Designing a minibinder against a DUF1161 protein

A single phenylalanine is the only aromatic residue at this site on a DUF1161 domain-containing protein from Pseudomonadota. Around it lies a mostly helical surface that mixes aliphatic, polar and charged side chains. The binder is a 78-residue miniprotein. Every structure here, and every gain, loss or tie, is a computed estimate rather than a measurement.

Target sequence: MTSILMALLIGSAGPAFAQDQLRETALQMQAGQQFAEKLIQNALPIGKTGDFQLALKEGKNWECLVRIKNGAGYGTTVTADAESPERACVKAVLALNKEKAL

Starting binder: MKKLIRKLFKEIEENGPSEEEIAEMILEMSGGSKAKVREMVDAALEVIQESIEENENDEISDAEMRGLATLQDVLKAL

The binder begins by presenting its third and fourth helices and the loop between them. Its L45, I60, M65, L68 and A69 make the main nonpolar contacts, while D58, D62, E53 and D73 form salt bridges to the target's K91, R87, K98 and K38, respectively. Each round mutates the binder and compares it with the parent, meaning the best design so far.

Round 1. What happens with L45R and D62T together?

Result: The pair is predicted to be strongly deleterious. In the parent, L45 of helix 3 rests against the target's A43 and L94, and D62 of helix 4 pairs with the target's R87. The variant has no reliable placement. It puts a charge at a nonpolar contact and removes a salt bridge, and either could be responsible.

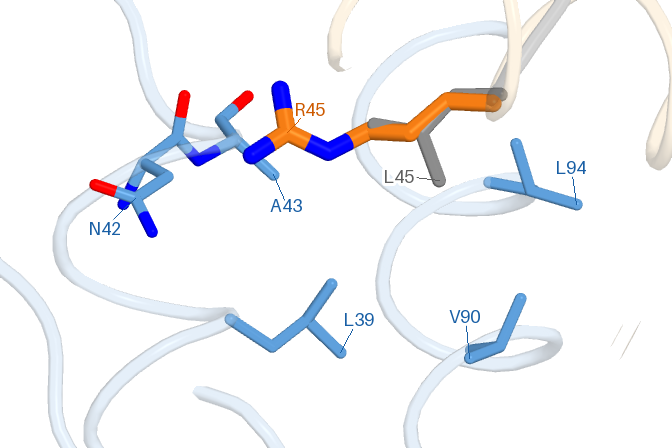
L45R, overlaid on the parent's pose near the target's A43 and L94, with the old side chain gray, the new one orange and target residues blue. Dashes in these pictures mark polar contacts in a single prediction; some don't hold up in repeat predictions, and the text doesn't count them.

Round 2. How does L68H fare?

Result: It comes out far behind in the prediction. L68, on helix 4, lies against the target's F35 and V90, and with histidine there the model finds no convincing complex. A flat, polar ring is probably a poor substitute for leucine between two hydrophobic side chains.

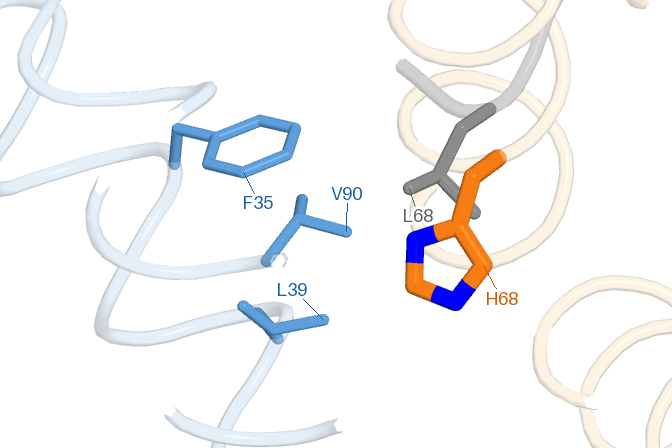
L68H beside the target's F35, L39 and V90.

Round 3. What do I60Q and Q72K do?

Result: They are expected to reduce affinity sharply. The binder's loop residue I60 packs against the target's R87 and V90 and hydrogen-bonds to R87 through its backbone. Its Q72 contacts the target's K38 and L39, with a hydrogen bond to the L39 backbone. The variant's position is uncertain. Lost hydrophobic packing and a new positive charge near K38 are both plausible causes.

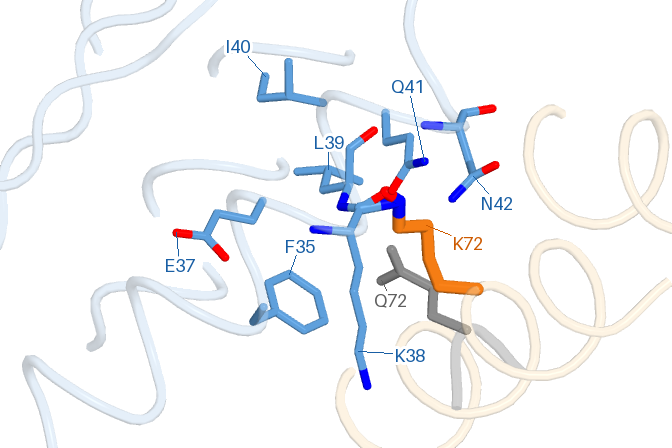
Q72K near the target's K38, L39 and N42.

Round 4. Does I52M make a difference?

Result: It is predicted to be neutral, and the parent stays. Isoleucine and methionine at this helix 3 position both only graze the target's K91 and L94. The binder's I60 picks up a contact with K91, without evident benefit.

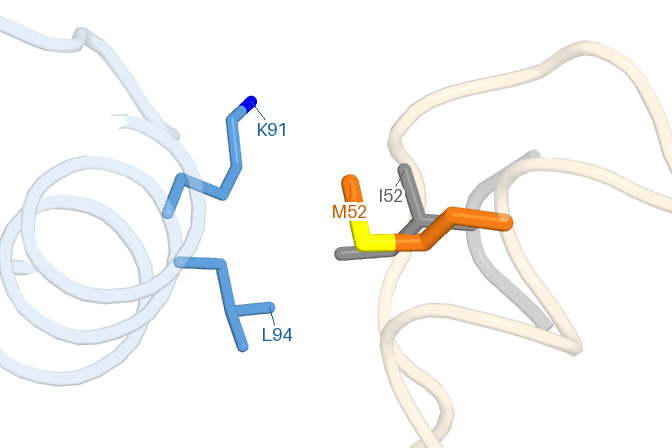
I52M next to the target's K91 and L94.

Round 5. What about I52V with L75I?

Result: The variant comes out level in the prediction and is not kept. V52 loses even the glancing contacts of isoleucine, and on helix 4, I75 merely brushes the target's N42, where leucine packed against it. Both positions appear peripheral enough to tolerate conservative changes.

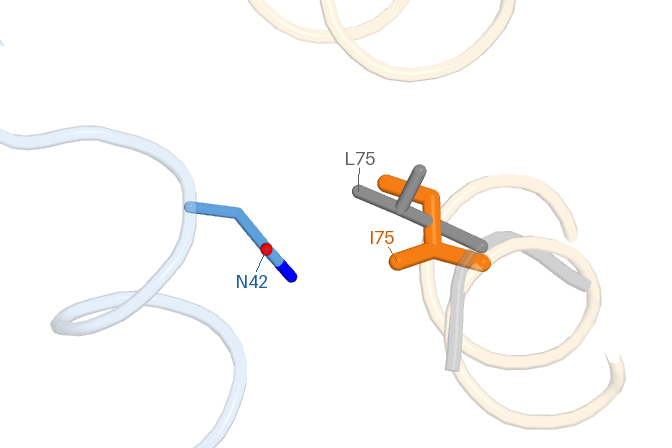
L75I alongside the target's N42.

Round 6. How do I52W and M65W compare with the parent?

Result: They fall far behind in the prediction. The binder docks differently: W52 takes over the patch of the target's F35, E86, R87 and V90 that M65 covered, adding a backbone hydrogen bond to R87, while W65 moves to the target's F35, K38 and L39. Two bulky rings may simply not fit the original arrangement.

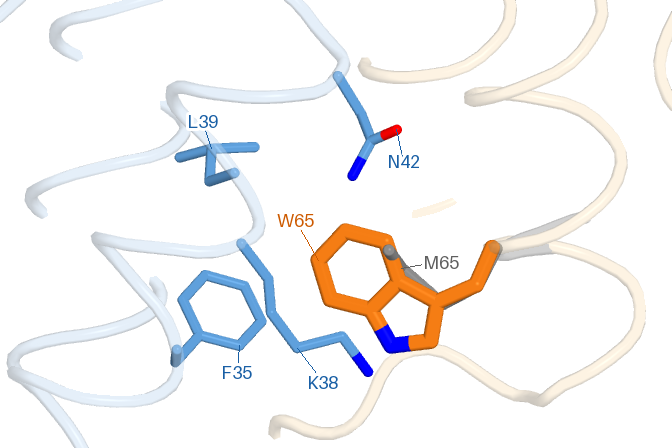
M65W near the target's F35, K38 and L39, with the parent laid onto the variant's pose.

Round 7. What is the effect of L45M and D73S?

Result: The pair is predicted to be beneficial and becomes the parent. M45 keeps the target's L94 but trades A43 for N97 and L102, perhaps because the unbranched chain reaches farther. S73 gives up the salt bridge to the target's K38 and only skims N42.

Other contacts shift too. The binder's Q72 now meets the target's A43, and its K76 lies against N42 and hydrogen-bonds to the Q41 backbone. Its Q49 leaves the target's L94, and M65 leaves R87 and V90. Neither mutation can be credited alone.

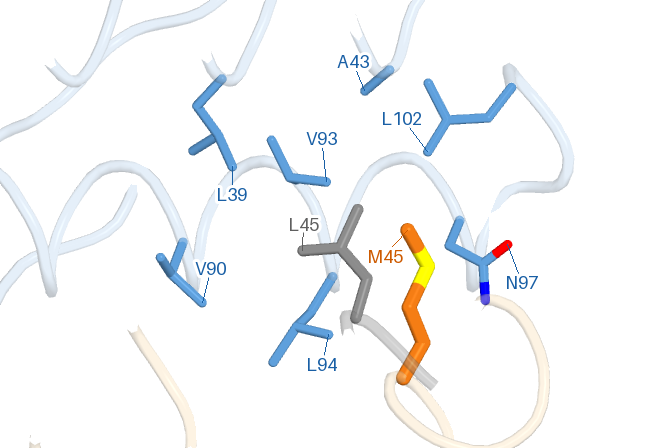
L45M among the target's A43, L94, N97 and L102.

Round 8. What follows from E59K and K76R?

Result: Together they are expected to enhance affinity, and both are carried forward. In the binder's loop, E59 sat near the like-charged E83 of the target, whereas K59 packs against it and forms a salt bridge. R76 keeps the contact with the target's N42 and hydrogen-bonds to the backbone of L44 instead of Q41. The binder's I60 and M65 also gain packing against the target's R87. Turning repulsion into attraction is an appealing explanation, though this round cannot separate the two changes.

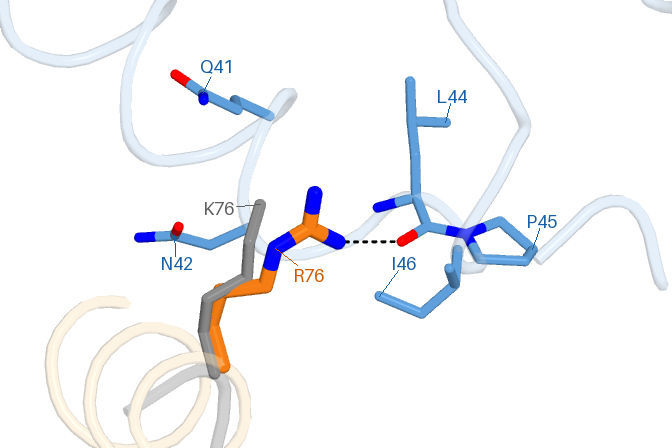
K76R beside the target's Q41, N42 and L44.

Round 9. How does I48Y change things?

Result: A large reduction in affinity is expected. The parent's I48, on helix 3, sits against the target's L94, and the tyrosine variant cannot be placed with confidence. The larger ring and its hydroxyl probably crowd a spot suited to a compact aliphatic side chain.

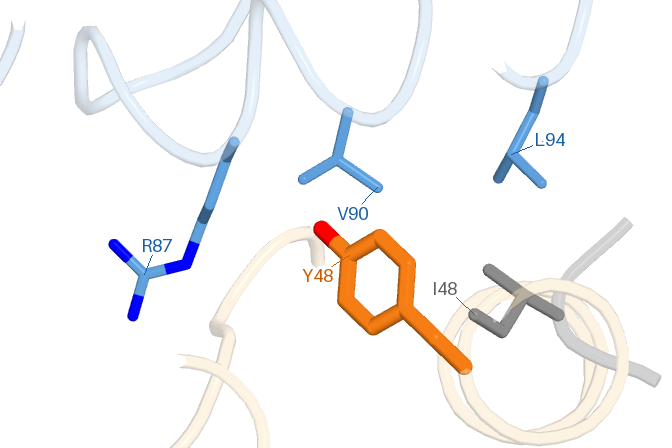
I48Y near the target's R87, V90 and L94.

Round 10. What happens with K59E and L78A?

Result: The prediction puts them far behind the parent. E59 loses the salt bridge to the target's E83 and only grazes E83 and R87. The binder's last residue makes no lasting target contact as leucine or alanine. Meanwhile its M45 slides from the target's N97 and L102 to L39, V90 and V93, and I48 lets go of L94. The charge reversal is a natural suspect, but earlier parents managed with E59, and L78A might affect the binder's own fold.

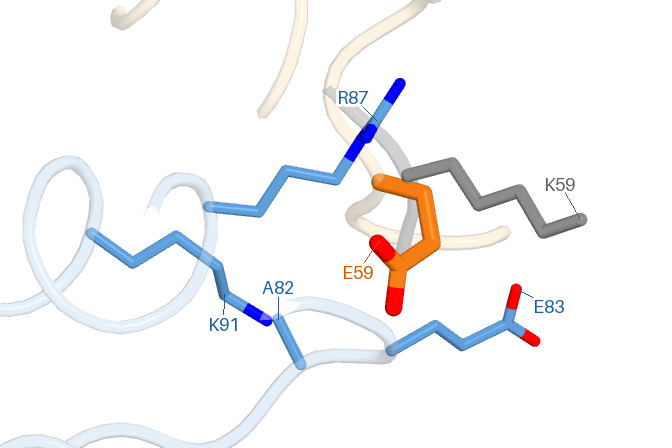
K59E near the target's E83 and R87.

Round 11. What does Q72L do?

Result: It comes out ahead in the prediction and joins the parent. Glutamine at this helix 4 position was resting on the target's A43, without its original hydrogen bond. Leucine covers both A43 and N42. With no hydrogen bond to satisfy, a nonpolar side chain likely suits the spot better.

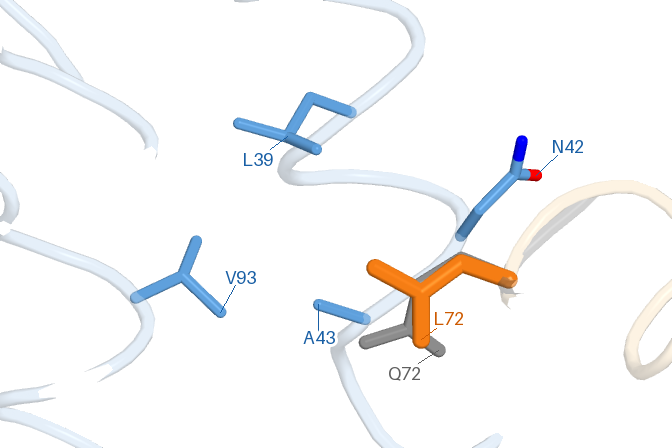
Q72L with the target's L39, N42, A43 and V93.

Round 12. Does R76K matter?

Result: The swap is predicted to be neutral, so arginine remains. In the current parent, R76 hydrogen-bonds to the target's backbone at both Q41 and L44. Lysine keeps only the Q41 bond, and both lie against N42. The second bond seems dispensable, which hints that E59K mattered more in round 8.

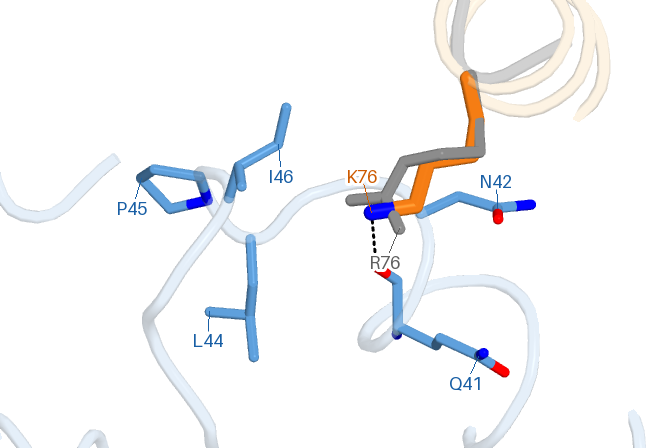
R76K beside the target's Q41, N42 and L44.

Round 13. How do M45Q and L72V fare?

Result: They are predicted to be highly deleterious. The parent's M45 contacts the target's L94, N97 and L102, and its L72 contacts N42 and A43, but the variant yields no trustworthy complex. Glutamine brings a polar amide to a largely greasy patch, and valine is shorter and less comfortable in a helix than leucine. Either or both may hurt.

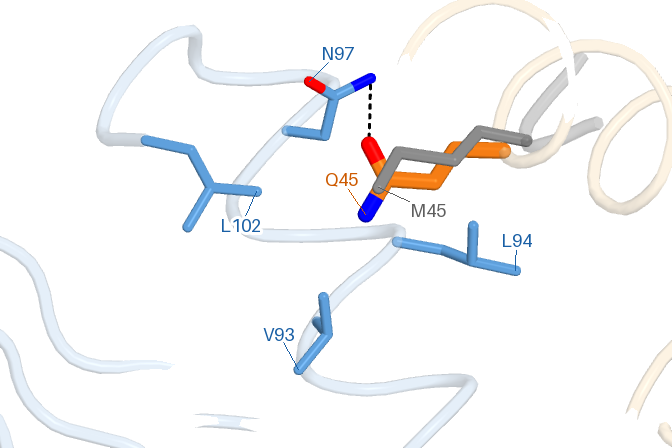
M45Q among the target's V93, L94, N97 and L102.

Round 14. What about M45N with I60L?

Result: This combination is expected to reduce affinity greatly. No dependable docking emerges. Asparagine is shorter and more polar than methionine, and probably covers the target's L94 and L102 poorly. Leucine changes the branching where I60 fits against the target's R87, V90 and K91, but the accompanying mutation prevents any verdict on it alone.

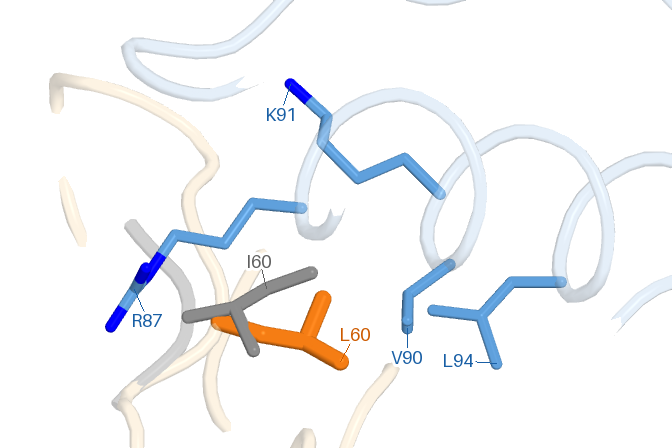
I60L, overlaid on the parent's pose near the target's R87, V90 and K91.

Round 15. What is the effect of M65K?

Result: It comes out far behind in the prediction. M65, on helix 4, lies across the target's F35, E86 and R87, and the lysine variant has no well-defined position. Although E86 might seem to invite a positive charge, the cost of placing one beside F35 and R87 probably outweighs that attraction.

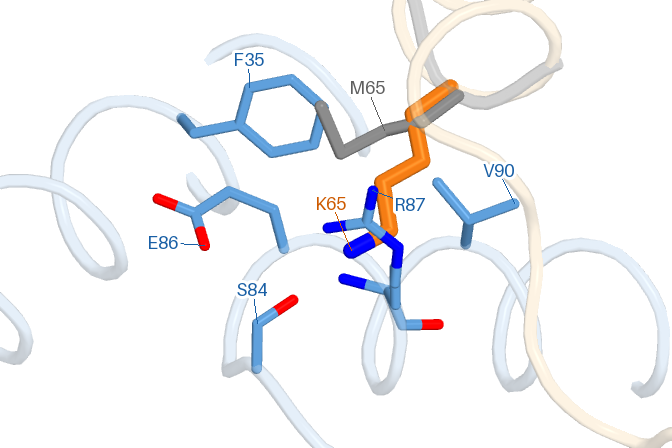
M65K, overlaid on the parent's pose near the target's F35, E86 and R87.

Round 16. What do D58M and I60T do to the design?

Result: The pair is predicted to be deleterious, though less severely than the other losses. M58 only brushes the target's K91, where aspartate made a salt bridge. T60 preserves the backbone hydrogen bond to the target's R87 but loses the packing against R87, V90 and K91. The binder's M65 regains the target's V90, apparently too little to offset two weakened loop contacts.

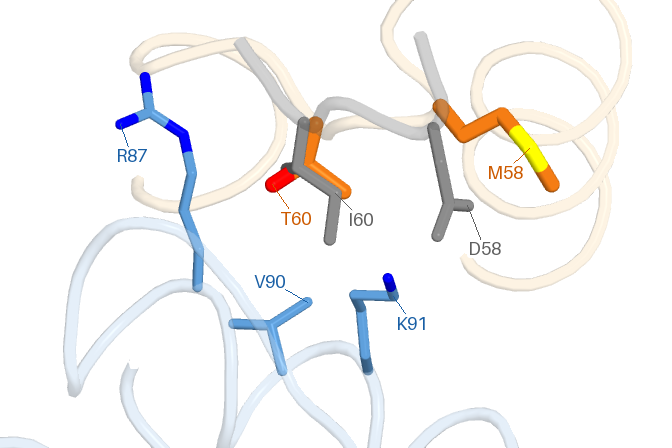
I60T and D58M beside the target's R87, V90 and K91.

Round 17. How does L72Y compare?

Result: It ties with the parent in the prediction, and leucine stays. Tyrosine keeps the contacts with the target's N42 and A43 and extends to V93, while the binder's M45 loses the target's L102. There seems to be room for a ring here, with the gain and loss perhaps cancelling.

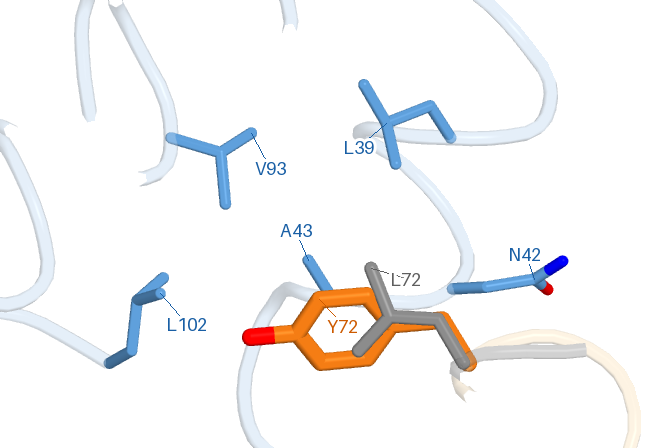
L72Y with the target's N42, A43, V93 and L102.

The best design overall is the one from round 11, carrying L45M, E59K, Q72L, D73S and K76R. It comes out far ahead of the start in the prediction, with a confidently modelled interface.

Final binder: MKKLIRKLFKEIEENGPSEEEIAEMILEMSGGSKAKVREMVDAAMEVIQESIEENENDKISDAEMRGLATLLSVLRAL

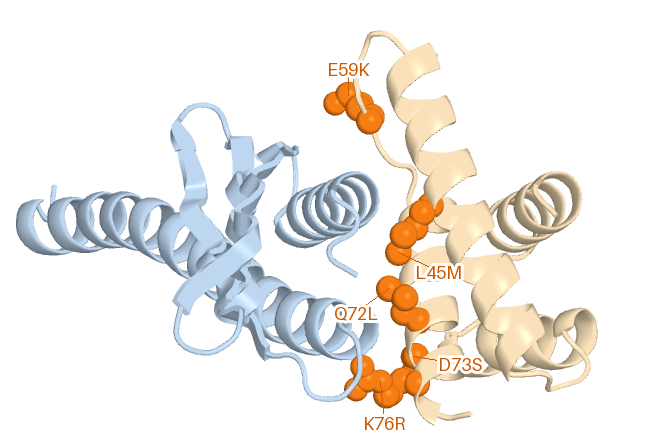
The final complex, with the target pale blue, the binder pale orange and side chains that differ from the start as orange spheres.

For this target, the predictions favor nonpolar side chains at the heart of the interface. On the binder, that means methionine at 45 against the target's L94, N97 and L102, isoleucine at 48 against L94, and isoleucine at 60 against R87, V90 and K91. The binder's M65 and A69 cover the target's F35, and leucine or tyrosine at 72 covers N42 and A43. Leucine is preferred to histidine at 68, although it is not among the final model's main contacts.

Around these, the favored design pairs the binder's D58 and D62 with the target's K91 and R87, and offers arginine, or equally lysine, at 76 to the target's backbone near Q41. Lysine at 59 looks preferable to glutamate near the target's E83, but it was never changed alone and its salt bridge is not a main contact in the final model. Binder positions 52 and 75 tolerate modest aliphatic changes.

The clearest things to avoid, each from a single mutation, are histidine at 68, tyrosine at 48 and lysine at 65. Polar or charged residues at 45, replacements for I60, lysine or valine at 72, and tryptophans at 52 and 65 are also disfavored in the predictions, though only as members of pairs.